# Substitutions in a nanobody directed at a Pseudomonas ABM domain-containing protein

The binder covered a surface of the target, an ABM domain-containing protein from Pseudomonas, where helices and a neighbouring strand presented a mixture of hydrophobic and charged side chains. All structures and binding outcomes described here were computed rather than measured.

Target sequence: MKTGAVNVIEVLAVSGQSQDLRAPIDRLLQTLGEVPGCLSYQAVRSLADADLWIITGYWESTAAMRAHFAHPALNDLERLLDCRAVKRVAASSFTASQV

Starting nanobody (VHH): QVQLVESGGGLVQAGGSLRLSCAASGRILRYKMVGWFRQAPGKEREIVGAINVLFGEAYYADSVRGRVTISRDYAQNTVYLQMNSLKPEDTAVYYCAAAKKYTDDLAIFRRDVDYWGQGTQVTVSS

Computed backbone of the complex, before any changes:
Amino acid sequence: MKTGAVNVIEVLAVSGQSQDLRAPIDRLLQTLGEVPGCLSYQAVRSLADADLWIITGYWESTAAMRAHFAHPALNDLERLLDCRAVKRVAASSFTASQV
Amino acid sequence: QVQLVESGGGLVQAGGSLRLSCAASGRILRYKMVGWFRQAPGKEREIVGAINVLFGEAYYADSVRGRVTISRDYAQNTVYLQMNSLKPEDTAVYYCAAAKKYTDDLAIFRRDVDYWGQGTQVTVSS
């Protein structure tokens, strides 16, 4: 399965509150993982910083990735990222180099 | 109550650069899109560009493509408009705008704006 695009969301939790984010993140990613063109949507924690989460969507194409920007489940993700347990957010989107 | 406050305007010579800032009173993550418009004297307000707040993808009007960059900073709760290679025709009042709906079409964004800033003057001398 070839990845055509990737979006990455870095989430830095308030110290001591990182575990509280796991269950809501996992639930949201189950929904987002079912979006057409999604190969996988995963969340992992940094080995170096226990408060840092990396949420990554892997997509068949740039078009599929962009289409999900309008998906209703993102409203719930944005609310989670806007909560007091979240200290910082950064996000980037990438396309595969043309092969 | 949402307030958008622009800053960074001023007088600059042609060929110069300027960075405008749009500070939001609430967290910018509550908006799907933030963008910039401008209005030159005697002309209709026109879109400059907009950015998807969460995912960082920016969209630009053809008139400014290649000369401007829109970015955001979550920690500062701010969206920026970097303008390079400025021309006298870039002289205008620049407005920050925010919308609760996502779109990648600037014409739709213009229709969907929910909140406007008061504007900051940019004057480009020849």

Residues are numbered sequentially along each chain, not by an antibody scheme. All substitutions were in the binder, and each mutant was made from and compared with the parent, the best design at that point.

## K32S/L54I

K32 in CDR1 formed a salt bridge with target E78 and a hydrogen bond to target N75, while L54 in CDR2 lay against E78. Under K32S/L54I, predicted binding was far worse. The mutant could not be placed reliably on the target. Serine lacks lysine's reach and charge, but the effects of the two substitutions could not be separated.

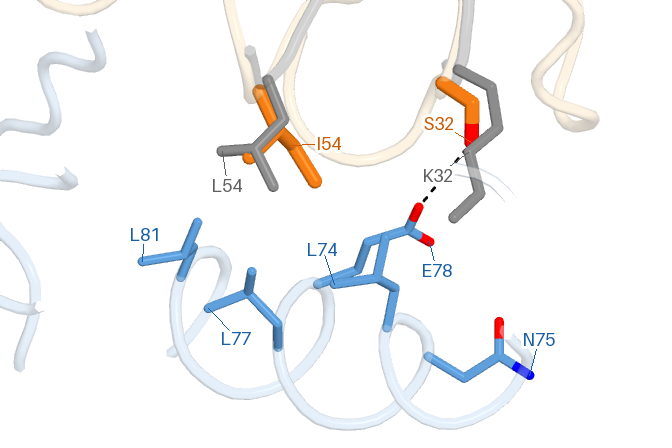
K32S/L54I near target N75 and E78, with old side chains gray, new ones orange and target residues blue. In every panel, a dashed line is a polar contact in that particular model; the text goes by what most predictions agree on, which may be fewer bonds.

## Y31L

Y31 in CDR1 made no persistent contact with the target. Relative to the parent, Y31L was predicted to bind about the same, and it was not kept. Leucine was equally unengaged, which may explain the tolerance despite small rearrangements elsewhere.

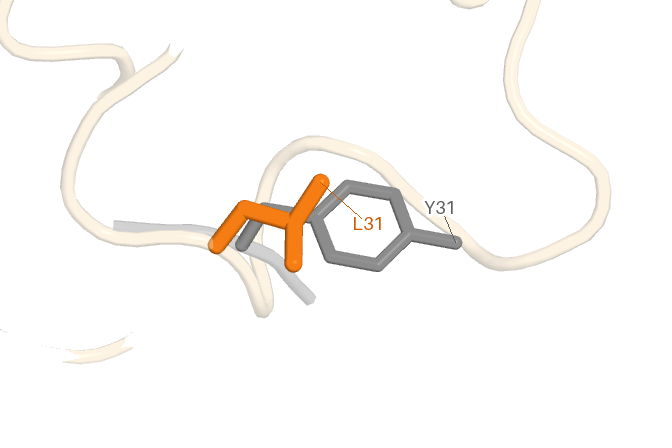
Y31L, with no target residue near enough to be drawn.

## V53G

V53 in CDR2 likewise lacked a stable target contact. With V53G, binding was expected to decrease. Glycine made no contact either, and framework Y74 lost its packing against target A90. The contacts offered little explanation, although glycine may have loosened the loop.

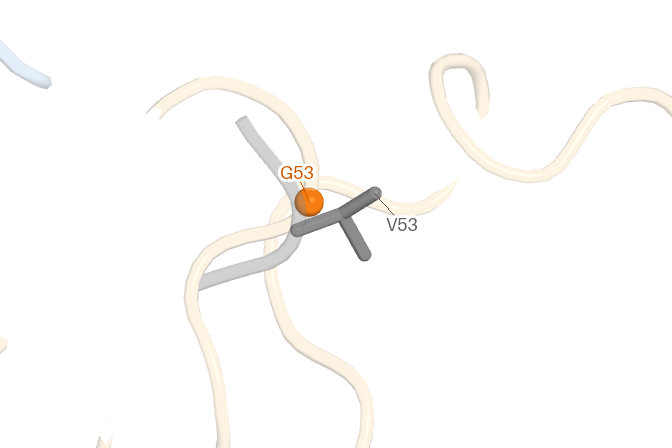
V53G, with no target residue within drawing range.

## L29F/K32Y

L29 in CDR1 rested on target L81 and V89, and K32 engaged target N75 and E78. After L29F/K32Y, the binder was predicted to bind much more loosely. No dependable binding mode emerged. Crowding by either ring, or loss of the lysine's charge, could have been responsible.

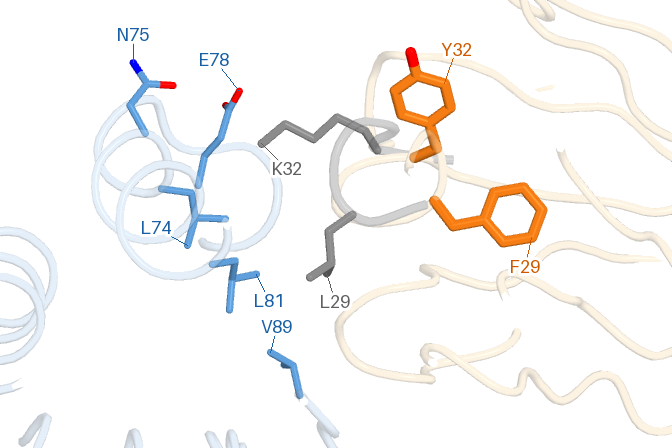
L29F/K32Y beside target N75, E78, L81 and V89.

## E57W

E57 in CDR2 lay against target R66 and formed a salt bridge with it. The E57W change hurt predicted binding. The mutant's position on the target was uncertain, but a bulky, neutral indole was plausibly a poor replacement for the carboxylate facing this arginine.

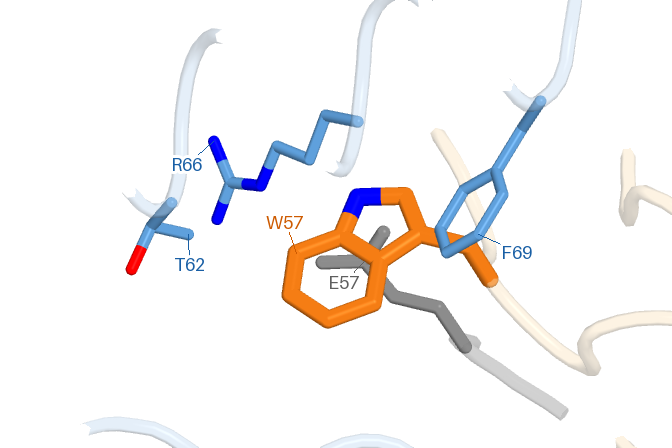
E57W near target T62, R66 and F69.

## R27S

R27 in CDR1 contacted target D82 through packing, a salt bridge and a hydrogen bond to its backbone. Swapping in R27S left an about equally good binder in the prediction, and the parent was retained. Serine still hydrogen-bonded to D82, and the backbone of binder F55 gained a hydrogen bond to target S93. The salt bridge thus appeared dispensable.

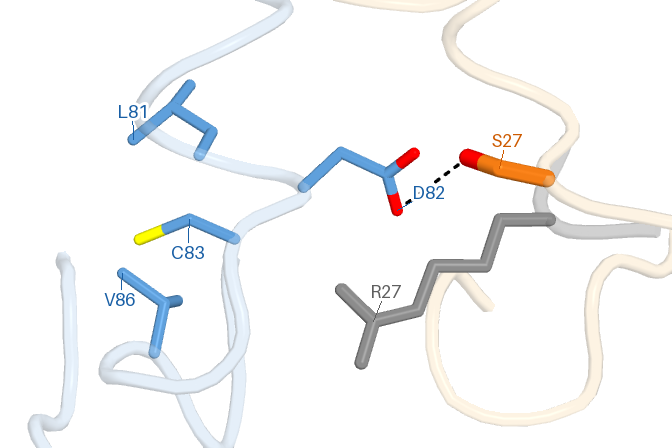
R27S near target L81, D82, C83 and V86.

## L29I/K32R

L29 touched target L81 and V89, while K32 paired with target E78 and hydrogen-bonded to N75. Under L29I/K32R, modelled binding was essentially unaffected, and neither substitution was kept. I29 packed against target L81 and D82. R32 preserved the E78 salt bridge and hydrogen-bonded to the backbone of target F69. Conserving aliphatic character at 29 and positive charge at 32 probably accounted for the tolerance.

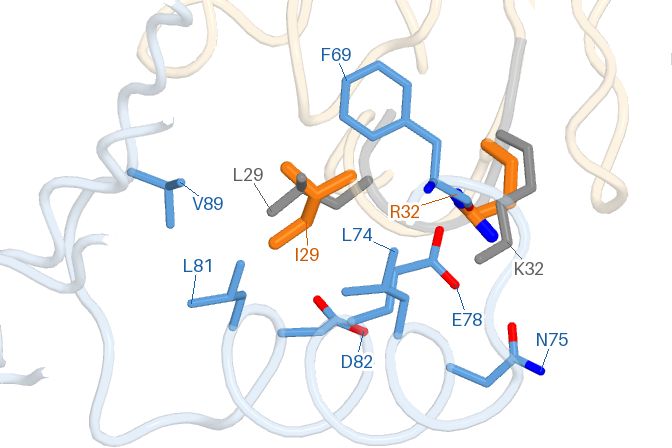
L29I/K32R among target F69, E78, L81, D82 and V89.

## N52T

N52 in CDR2 only grazed target F69. Relative to the parent, N52T was predicted to bind better, and it became the new parent. Threonine made no lasting contact itself. However, K32 gained a hydrogen bond to the backbone of target F69, L54 reached target A91, and F55 exchanged target H68 and L74 for I9. The β-branched residue may have acted indirectly by reshaping CDR2.

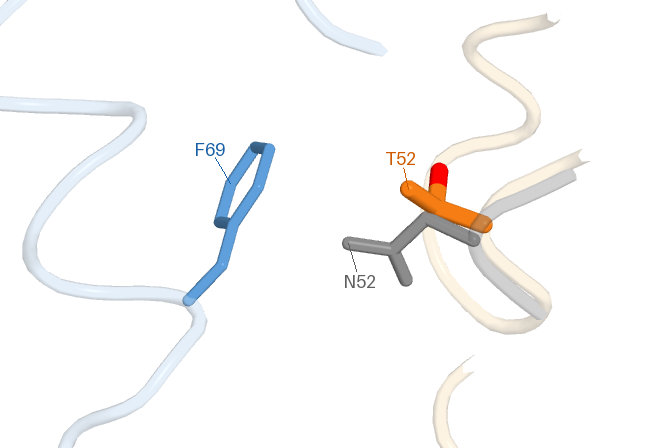
N52T next to target F69.

## Y31L/Y59S

Y31 remained without a regular target partner, and Y59 in CDR2 brushed target R66. With Y31L/Y59S, binding was expected to increase, and both substitutions were carried forward. Neither new residue held a target contact, and R27 lost hydrogen bonds to the target backbone at L81 and C83, so the contacts did not explain the gain. The earlier neutrality of Y31L hinted at a role for Y59S, but that substitution was never tested alone.

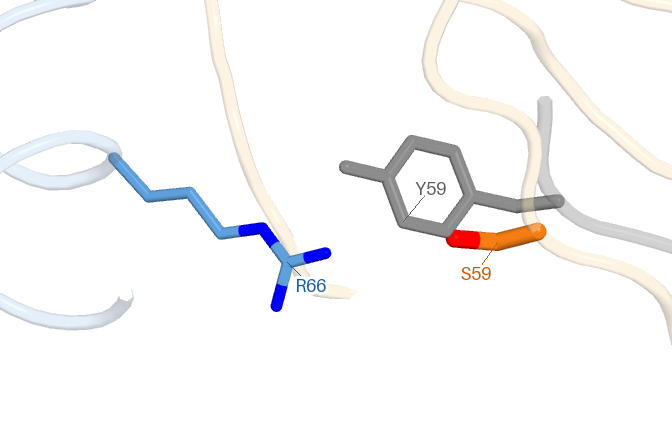
Y59S beside target R66.

## K32Y/Y102M

K32 now engaged target N75, E78 and the F69 backbone, while Y102 in CDR3 lay against target F69 and A70. After K32Y/Y102M, the binder was predicted to bind far more loosely. No reliable complex was obtained. This had now happened whenever position 32 lost its charge, though always alongside another substitution, and removal of the Y102 ring could also have contributed.

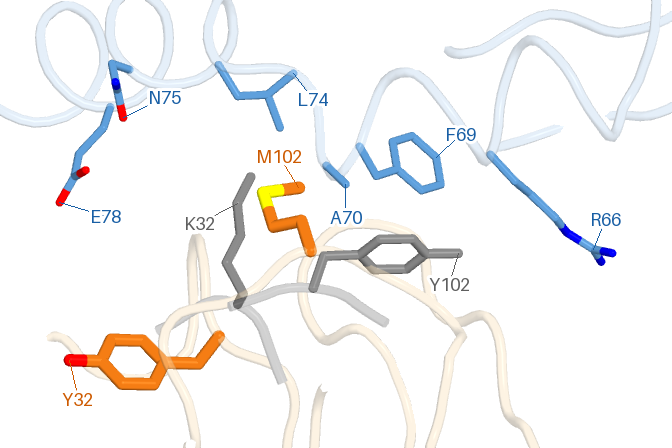
K32Y/Y102M near target F69, A70, N75 and E78.

## R27K/L54Y

R27 formed a salt bridge with target D82, and L54 touched target E78 and A91. The R27K/L54Y change severely hurt predicted binding. The binder shifted, placing K27 against target V86 and Y54 against target I9 and F69, while K32 lost its hydrogen bonds to the target. Since position 27 had tolerated serine, the bulkier tyrosine was the likelier cause, although it was not isolated.

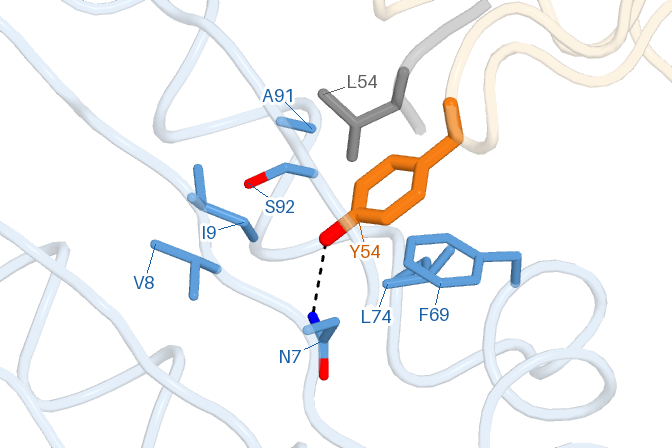
L54Y near target I9, F69, L74 and A91.

## F55S

F55 in CDR2 packed broadly against target N7, I9, F69, A91, S92 and S93. Swapping in F55S gave a stronger predicted binder, which became the parent. Serine touched only F69, and the binder settled into a different position. R27 left target D82 to lie against L81 and hydrogen-bond to the backbone of V86 and K87. Despite its extensive contacts, the phenyl ring may have obstructed a more favorable fit.

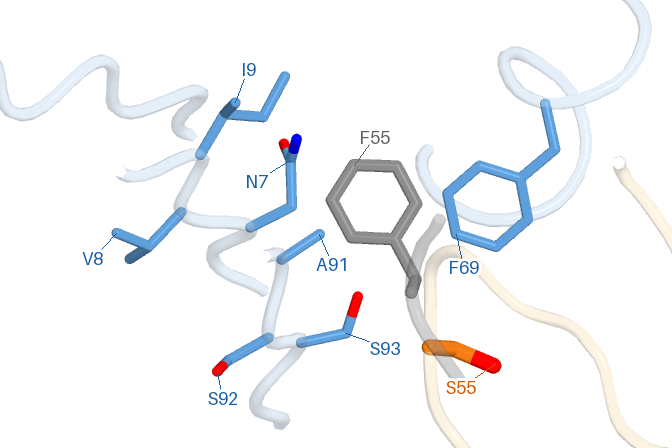
F55S near target I9, F69, A91 and S93.

## R30I

R30 in CDR1 formed salt bridges with target E78 and D82, packed against E78 and L81, and hydrogen-bonded to the L81 backbone. Under R30I, predicted binding was far worse. Isoleucine retained only the packing against E78, and L29 lost contact with target L77. A short, neutral side chain was presumably unable to complement this acidic patch.

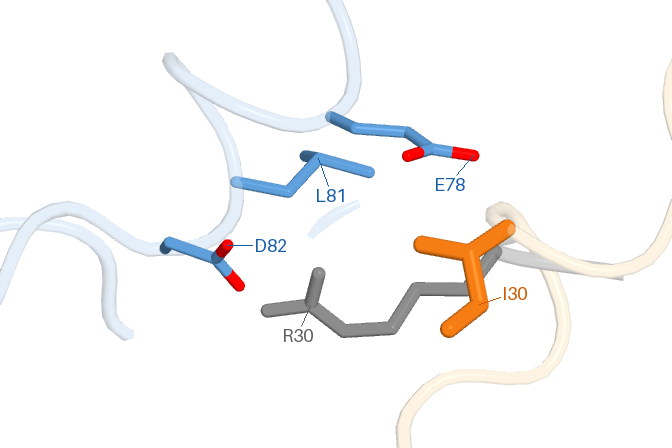
R30I facing target E78, L81 and D82.

## L29P

L29 sat against the hydrophobic target residues L77, L81 and V89. Relative to the parent, L29P was predicted to bind much worse. Proline held no target contact, the binder moved, and R27 lost its hydrogen bonds to the backbone of target V86 and K87. The substitution likely both removed a hydrophobic anchor and distorted CDR1.

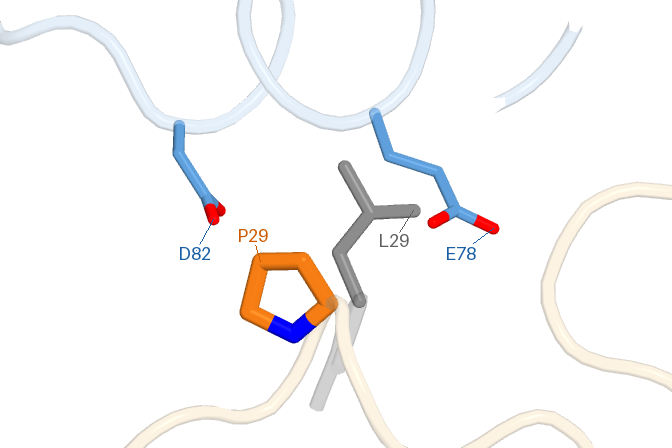
L29P near target E78 and D82, with the old binder superimposed on the new pose.

## R30F

R30 bridged the carboxylates of target E78 and D82 and also contacted L81. With R30F, binding was expected to decrease sharply. Phenylalanine packed against all of these residues but could form neither the salt bridges nor the hydrogen bond, and a new salt bridge between K32 and target E78 did not compensate. Together with R30I, this suggested that packing could not replace arginine's charge and hydrogen bonding.

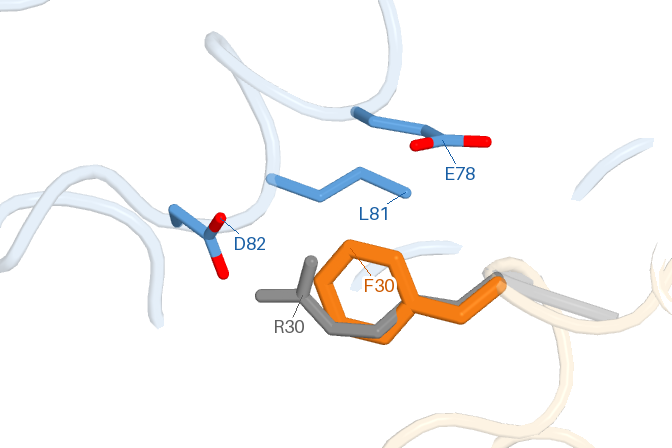
R30F facing target E78, L81 and D82.

## V53G in the Y31L/N52T/F55S/Y59S background

V53 still had no consistent target partner in this parent. After V53G, the binder was predicted to bind far more loosely. Glycine barely reached target A91, while in CDR1, R27 lost contacts with target L81 and K87, and L29 with L77. The predicted loss in both backgrounds suggested that valine supported the conformation of the binding loops.

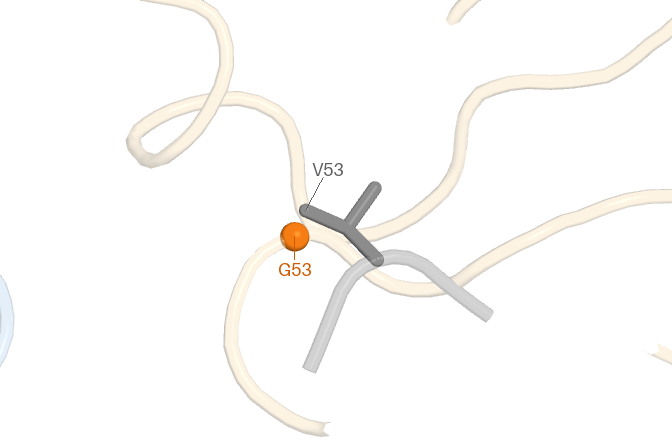
V53G in the later background, with no target residue close enough to be shown.

## Final design

The best design overall carried Y31L/N52T/F55S/Y59S. It was predicted to bind far better than the starting nanobody, and its interface was modelled with confidence.

Final sequence: QVQLVESGGGLVQAGGSLRLSCAASGRILRLKMVGWFRQAPGKEREIVGAITVLSGEASYADSVRGRVTISRDYAQNTVYLQMNSLKPEDTAVYYCAAAKKYTDDLAIFRRDVDYWGQGTQVTVSS

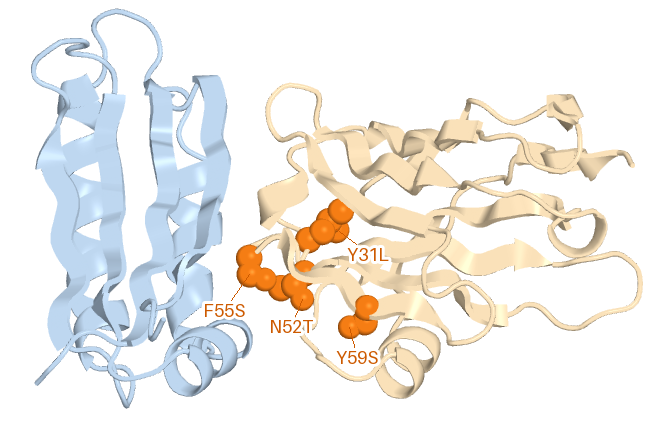
The final complex, with the target pale blue, the binder pale orange and side chains differing from the start shown as orange spheres.

## What the predictions favored against this target

The predictions favored arginine at binder position 30, facing target E78 and D82, and an aliphatic residue at 29 against target L77, L81 and V89. An acidic residue at 57 suited target R66. Target F69 was met by T52, L54, a small serine at 55, and Y102, which also touched target R66 and A70. Framework R72 and Y74 engaged the target strand from V89 to A91 but were never varied.

Position 27 tolerated serine in the starting background, although arginine contacted the target backbone in the final complex. A positive charge at 32 appeared the safer choice, but the evidence came only from double mutants, and K32 made no steady contact in the final design. L31 and S59 were favored as a pair, without direct contacts.

The predictions argued against hydrophobic replacements at 30, proline at 29, tryptophan at 57 and glycine at 53, even though V53 lay outside the interface. They also favored serine over phenylalanine at 55 and, less certainly, disfavored tyrosine at 54.